Biochemist: The target is a helix-turn-helix transcriptional regulator from Streptosporangiales: MRLLPHPATEDIELTEVLRALADPIRLKIVARLATVGEMTCGEATDHLGVHKSTASHHHRALREAGVVYTKQEGRLKYISLRRYDLDARFPGLLDSVITASGDHPADATSGPRPPDATSGDHQAVAASGERGRD

The starting nanobody is: EVQLLESGGGEVQPGGSLRLSCAASGFTISTSDVSWYRQAPGKQREWVSVINSAGRILYAESVKGRFTISRDNAKNTLYLQMSSLRAEDTAVYYCAKYEPLRGGPTTKYWGQGTLVTVKP

Predicted structure:
């Protein structure tokens, strides 16, 4: 198991983080990771209809800005948010970005309920065969 | 001590249904990020579904519309309702608690798993 190169927490720059987040695909990757935690790089983009090389570019951009860790384990790469590091450097930034992207928590006081949520995706549907559009 | 105990696996025909349970102790499910994973024989463990501490739910593309994640906060238990089961859903199913680490990669706490077999 090996972490791919990333900046030390104290070297994370706000402008580099903002540049990395200024992309619709990377915002969607971040939102998925914020909900799920850790997943393979493939799982993080499998709903976005992008080629593997394009996905690798997005994962690298997030990693080099200090937004994610990428852990290589055999042939698989696992990606996760550097949430504690980002919250320490830029309190509230990550949560604000996630909320503004339309993937915000619906209600923090939601209680338990039966499985009547018919899908896990609560976003509007898109034309062209892709579901869940802003 | 964080513990997760899955139950509810078994044999089922294609198109059938099962409900998996994950009893948690040592932490509160309602304030945690908890998920289901599965591992088919000879394959890597793959993510299935999550309900996070904010109550947001997501599913893997392969299970959307067929599986439903939920929790019972009074029983501190996570559920996975599986329907329209297919042979490709045959796997050991695990629940997991996500725990991000300061200055390092994330970690997960795993249950021991429960086997679901969908007859071909």
């Amino acid at each position: 198991m090996r972490l791919l190169p990333h900046p030390a927490t104290e070297d994370i720059e706000l402008t580099e983080v903002l540049r990395a987040l200024a992309d619709p695909i990377r915002l969607k990757i971040v939102a998925r990771l914020a909900t799920v935690g850790e997943m393979t790089c493939g799982e993080a983009t499998d709903h976005l209809g992008v080629h593997k090389s394009t996905a690798s570019h997005h994962h690298r951009a997030l990693r080099e800005a200090g937004v994610v860790y990428t852990k290589q384990e055999g042939r698989l790469k696992y990606i996760s948010l550097r949430r504690y590091d980002l919250d320490a450097r830029f309190p509230g930034l990550l949560d604000s970005v996630i909320t503004a992207s339309g993937d915000h928590p619906a209600d923090a006081t939601s209680g338990p309920r039966p499985p009547d949520a018919t899908s896990g995706d609560h976003q509007a549907v898109a034309a062209s065969g892709e579901r869940g559009r802003d | 001590e964080v513990q997760l105990l899955e139950s509810g696996g078994g044999e089922v025909q294609p198109g059938g249904s099962l409900r998996l349970s994950c009893a948690a102790s040592g932490f509160t499910i309602s304030t945690s990020d908890v998920s289901w994973y599965r591992q088919a024989p000879g394959k890597q463990r793959e993510w299935v579904s999550v309900i996070n501490s904010a109550g947001r739910i997501l599913y893997a593309e392969s299970v959307k519309g067929r599986f439903t994640i939920s929790r019972d906060n009074a029983k501190n238990t996570l559920y996975l309702q599986m329907s329209s089961l297919r042979a490709e859903d045959t796997a050991v199913y695990y629940c997991a608690k996500y725990e991000p680490l300061r200055g390092g990669p994330t970690t997960k706490y795993w249950g021991q798993g429960t086997l679901v077999t969908v007859k071909p």

Structural biologist: Every structure and outcome here reflects a computed picture of the interface rather than a measurement.

Biochemist: Numbering sequentially along each chain, what happens with the binder swaps R56I+L101P, in CDR2 and CDR3?

Structural biologist: The predicted effect is negative, so the start remains the current lead. Binder Arg56 originally hydrogen-bonds to the target's Asp103 backbone and rests against its His104 and Pro105, while binder Leu101 grazes target Tyr84. The candidate cannot be placed reliably, and neither swap can be blamed alone.

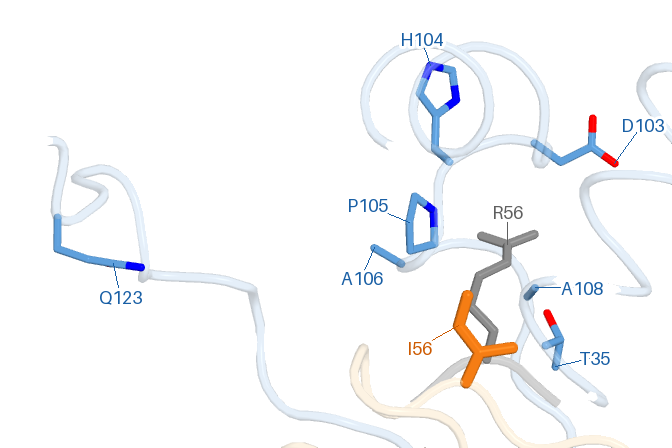
R56I is shown with target Thr35, Asp103, His104 and Pro105, the old side chain gray, the new orange and the target's residues blue. The close-ups each come from a single predicted structure, whose polar contacts are dashed; only those that persist from model to model count as bonds in the text.

Biochemist: What about T106P, in CDR3?

Structural biologist: The predicted effect is strongly positive, making this the current lead. Threonine's hydrogen bond to target Glu38 gives way to a proline ring lying against Glu38 and Ser80. The binder shifts, its Asn52 bonding to the target's Thr35 backbone and its Pro105 meeting target Tyr69. Proline restricts the backbone, so it may hold the loop in a suitable shape.

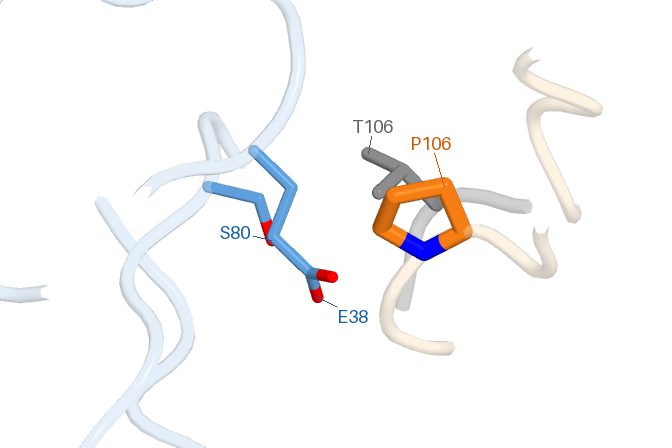
T106P appears with target Glu38 and Ser80.

Biochemist: And R102T, in the same loop?

Structural biologist: That has a negative predicted effect. Arginine leans on Tyr84 in a target helix, whereas threonine only brushes Tyr84 and Asp85. The shorter side chain probably lacks the reach to cover the ring.

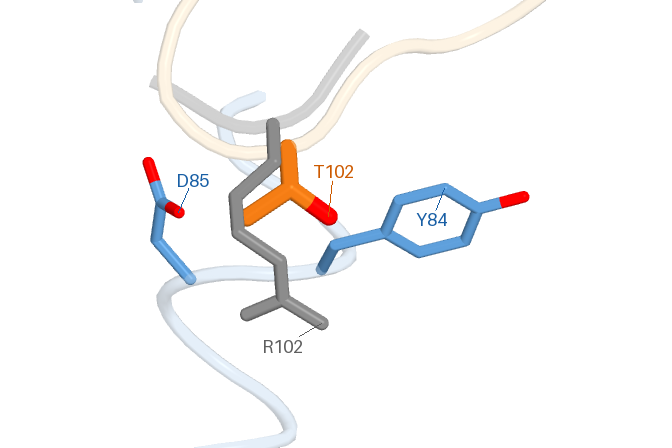
R102T is shown with target Tyr84 and Asp85, the old binder overlaid on the new pose.

Biochemist: How does CDR3 take P100M+P106H?

Structural biologist: The prediction is strongly negative. Binder residue 100 moves from target Tyr84 to Arg83. Histidine keeps target Ser80, leaves Glu38, meets Tyr69 and makes a backbone hydrogen bond with Lys71, while binder Pro105 loses Tyr69. Removing both prolines may loosen the loop, though their roles aren't separated.

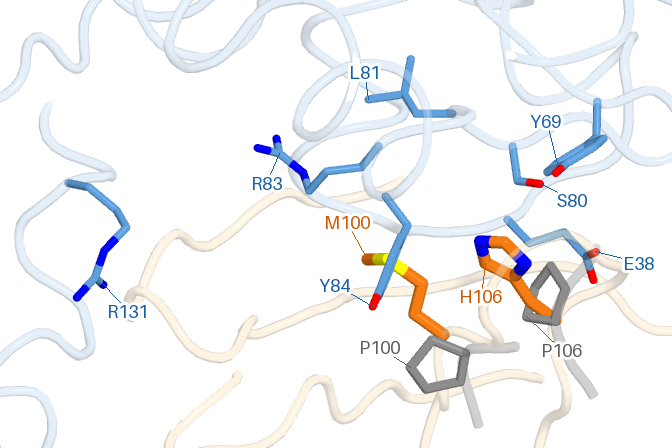
P100M+P106H appears with target Glu38, Tyr69, Ser80, Arg83 and Tyr84.

Biochemist: What does V50Y do in CDR2?

Structural biologist: Its predicted effect is large and negative. Valine sits against Val36 in a target helix, and with tyrosine no dependable binding arrangement emerges. I infer that the bulky ring doesn't fit there.

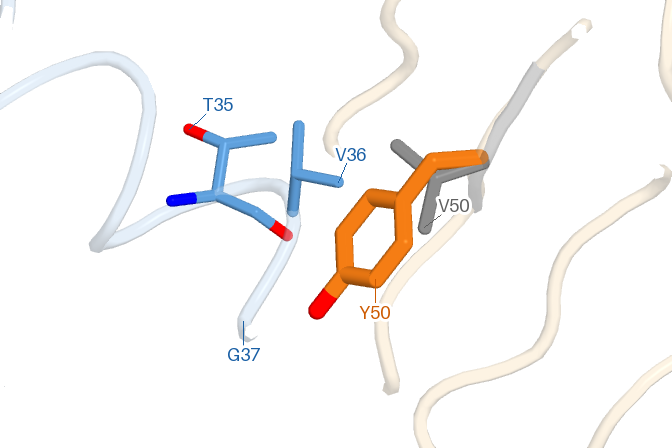
V50Y is overlaid on the earlier pose beside target Thr35, Val36 and Gly37.

Biochemist: Suppose we change both loops with N52S+P105W?

Structural biologist: The predicted effect is strongly negative. Serine loses asparagine's hydrogen bond to the target's Thr35 backbone. Tryptophan retains proline's target partners, Leu3, Tyr69 and Lys71, spreads onto others including Tyr78 and Ser80, and hydrogen-bonds to Glu38. However, the shifted binder brings its Glu46 near target Glu43 and its Glu61 near target Asp46. The lost bond or those like charges may outweigh the broader contact.

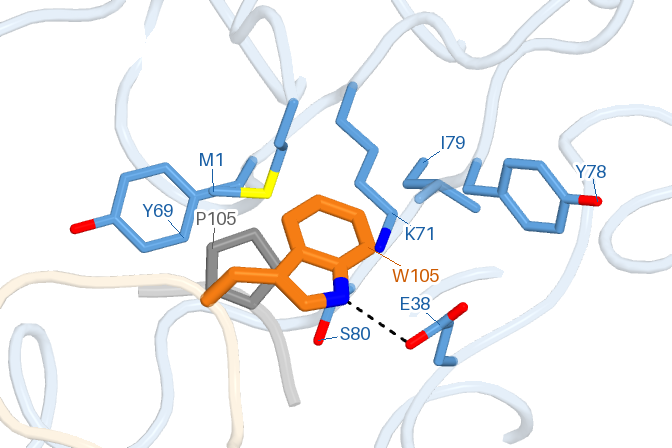
P105W is shown with target Glu38, Tyr69, Lys71, Tyr78 and Ser80.

Biochemist: And R56I+P105F?

Structural biologist: This candidate's predicted effect is sharply negative. In the current lead, Arg56 only skims target Thr35, while Pro105 nestles against target Leu3, Tyr69 and Lys71. Disturbing that fit is a plausible cause, but the candidate's placement is too uncertain to tell.

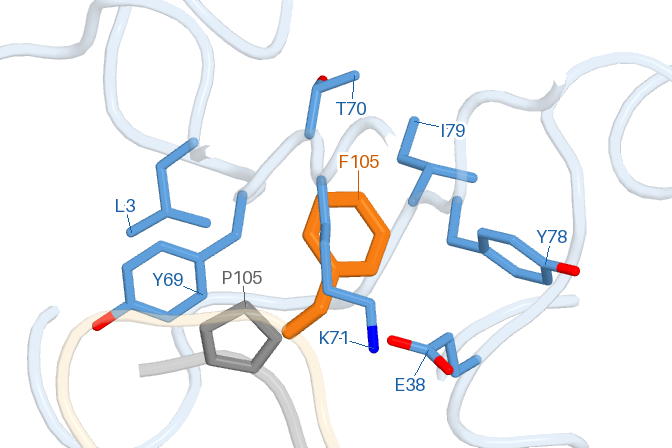
P105F is overlaid on the earlier pose with target Leu3, Tyr69 and Lys71.

Biochemist: What comes of G55D+L58D, both in CDR2?

Structural biologist: The predicted effect is positive, and both swaps enter the current lead. Leucine lies against target Arg32, Thr35 and Val36; binder Asp58 keeps Val36 and forms a salt bridge with Arg32. Binder Tyr59 adds a backbone hydrogen bond to that arginine, although binder Glu61 approaches the like-charged target Asp46. Position 55 has no consistent contact before or after, so charge pairing is the likelier explanation, though it isn't isolated.

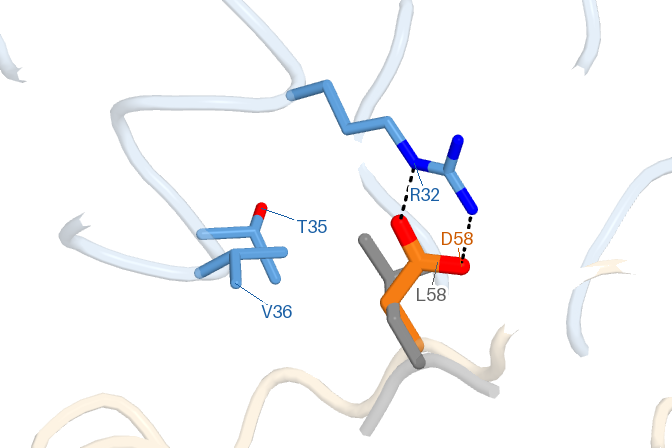
L58D appears with target Arg32, Thr35 and Val36.

Biochemist: Does the nearby R56Q matter?

Structural biologist: The prediction is essentially neutral, so the current lead stays. Arginine now touches the target's Pro105, whereas glutamine just grazes target Thr35. That arginine contact seems to contribute little.

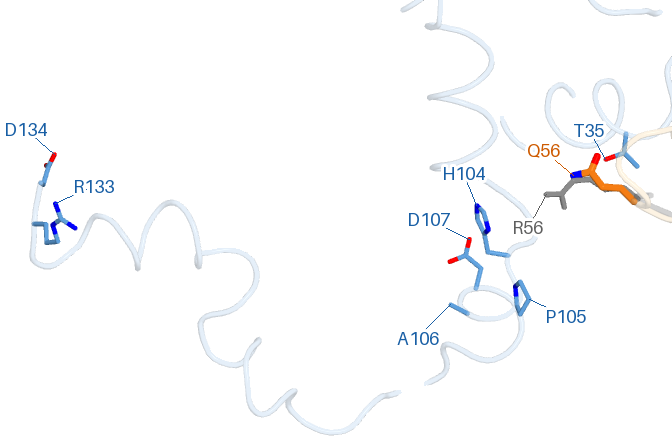
R56Q is shown with target Thr35, His104 and Pro105.

Biochemist: How about D55Q+P106A?

Structural biologist: Together they have a negative predicted effect. Binder position 55 still has no regular partner. Alanine gives up proline's contact with target Ser80 and only brushes Glu38 and Lys71, while binder Tyr98 loses a hydrogen bond to the target's Glu38 backbone. I suspect the missing proline, but cannot exclude the lost charge.

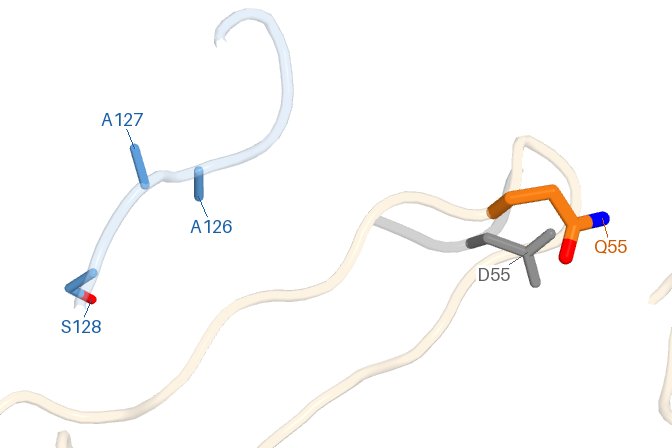
D55Q appears with target Ala126, Ala127 and Ser128.

Biochemist: What happens with Y98L, in CDR3?

Structural biologist: Its predicted effect is positive, and it becomes the current lead. Tyrosine contacts the target loop at Gly37 and Glu38, bonding to the latter's backbone; leucine keeps only Gly37. Binder Asp58 also leaves target Val36 as the binder resettles. These losses don't explain the gain, though a smaller nonpolar side chain may fit the loop more comfortably.

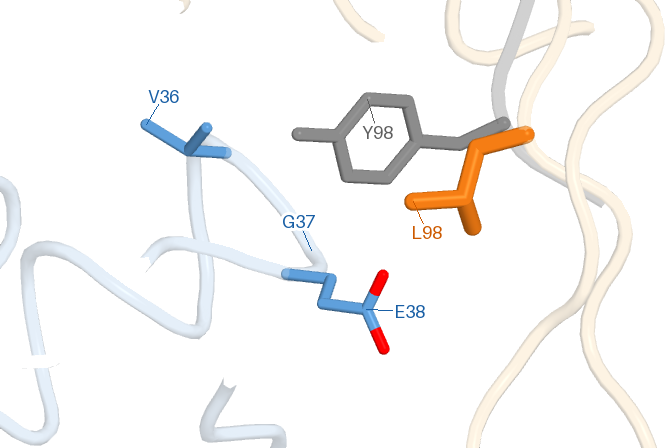
Y98L is shown with target Val36, Gly37 and Glu38.

Biochemist: And D58P, back in CDR2?

Structural biologist: The prediction is strongly negative. Proline rests on target Thr35 and Val36 but cannot make aspartate's salt bridge to Arg32. That supports a role for the charge, although proline may also strain the backbone.

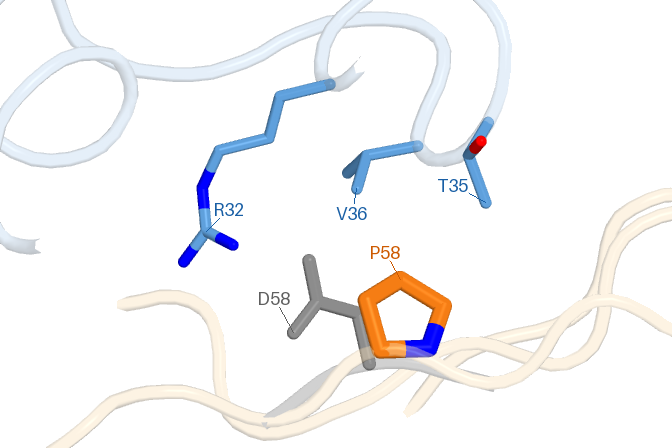
D58P appears with target Arg32, Thr35 and Val36.

Biochemist: How does D58M+P105I fare?

Structural biologist: It has a large negative predicted effect. Methionine touches target Arg32 and Thr35 without a salt bridge, and isoleucine trades target Tyr69 for Met1. Backbone hydrogen bonds from binder Tyr59 to target Arg32 and from binder Gly104 to target Tyr69 disappear. Both patches change, so either swap could be responsible.

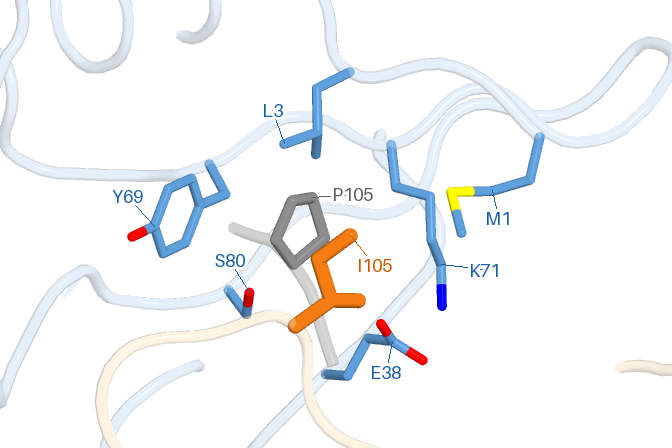
P105I is shown with target Met1, Leu3, Tyr69 and Lys71.

Biochemist: What about N52I alone?

Structural biologist: The predicted effect is strongly negative. Isoleucine still reaches target Thr35, but its hydrocarbon side chain cannot replace asparagine's hydrogen bond to the backbone. This CDR2 position appears to need that polar interaction.

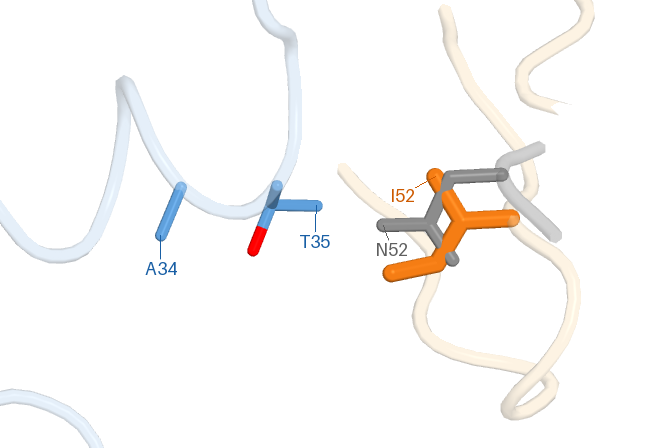
N52I appears with target Ala34 and Thr35.

Biochemist: And L98K?

Structural biologist: That swap is negative in the prediction. Leucine sits against target Gly37, which lysine scarcely contacts, and binder Pro106 loses target Glu38. Glycine offers no side chain to pair with a charge, which may make lysine a poor match.

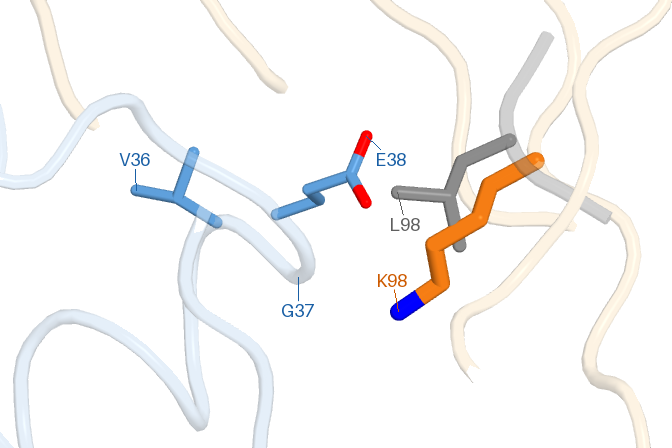
L98K is shown with target Val36, Gly37 and Glu38.

Biochemist: What does L101I+G104Y do in CDR3?

Structural biologist: The predicted effect is about neutral, and neither swap is kept. Isoleucine loses leucine's faint touch on target Tyr84. Tyrosine preserves glycine's backbone hydrogen bond to target Tyr69 and reaches Met1 and Leu3, while binder Gly103 gains a backbone bond to Tyr69. The added contacts bring no evident net benefit.

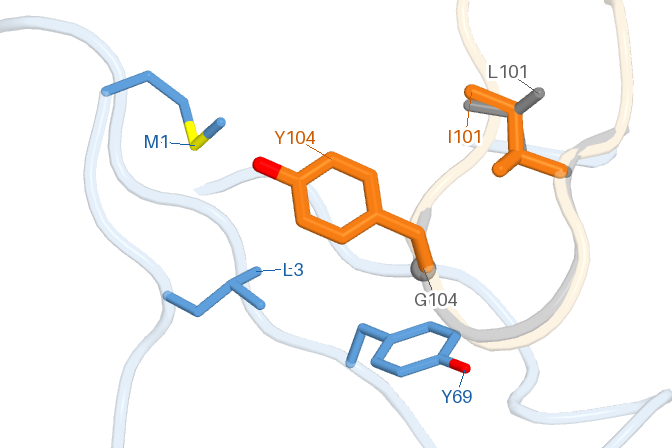
L101I+G104Y appears with target Met1, Leu3 and Tyr69.

Biochemist: And L98H+G104F?

Structural biologist: Here the predicted effect is strongly negative. Histidine makes only glancing contact with target Val36 and Gly37, losing leucine's fit. Phenylalanine keeps the backbone bond to target Tyr69 and meets Met1 and Leu3, much as tyrosine does. That resemblance points toward histidine as the cause, without proving it.

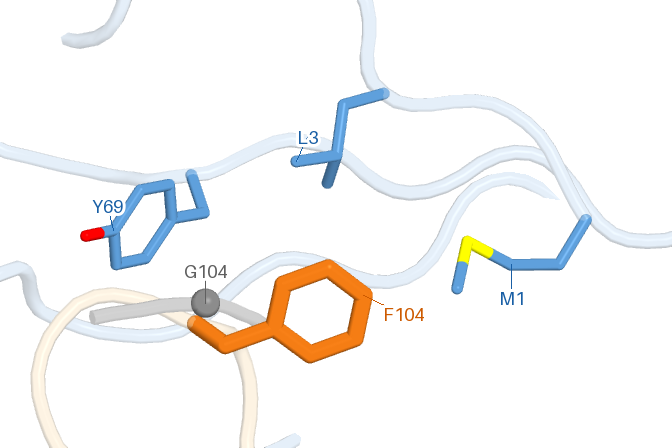
G104F is shown with target Met1, Leu3 and Tyr69.

Biochemist: Which candidate ranks highest overall?

Structural biologist: The one carrying G55D+L58D+Y98L+T106P. Its interface is confidently modelled, and the predicted effect relative to the start is strongly positive. Its sequence is: EVQLLESGGGEVQPGGSLRLSCAASGFTISTSDVSWYRQAPGKQREWVSVINSADRIDYAESVKGRFTISRDNAKNTLYLQMSSLRAEDTAVYYCAKLEPLRGGPPTKYWGQGTLVTVKP

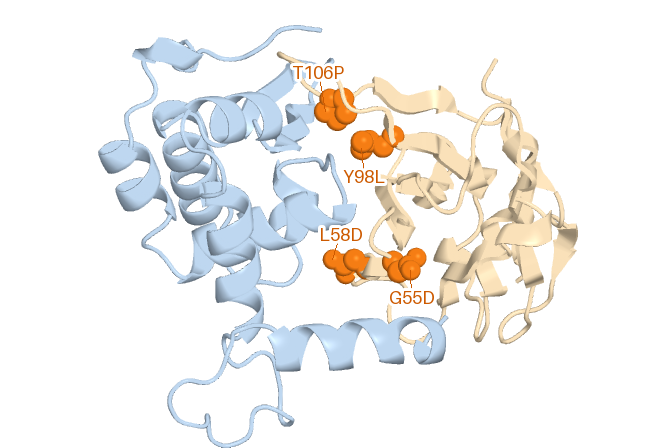
The whole complex shows the target in pale blue and the binder in pale orange, with side chains that differ from the start as orange spheres.

Biochemist: So what does this target want from a binder?

Structural biologist: Along the target helix bearing Arg32, Thr35 and Val36, the predictions favor a binder with compact Val50, hydrogen-bonding Asn52 and negatively charged Asp58, beside framework Trp47. In CDR3 they favor nonpolar Leu98 against target Gly37, long Arg102 against target Tyr84, and rigid Pro106 against target Glu38 and Ser80. Binder Pro100 on target Tyr84 and binder Pro105 on target Tyr69 also look worth keeping, though that evidence comes from paired swaps. Binder Lys108 supplies a salt bridge to target Glu38, but is never varied.

Binder positions 56, 101 and 104 tolerate some changes. The predictions argue against a bulky ring at 50, a charged or polar side chain at 98, a short one at 102, and giving up the hydrogen bond at 52, the salt bridge at 58 or the CDR3 prolines, even in exchange for broader contact.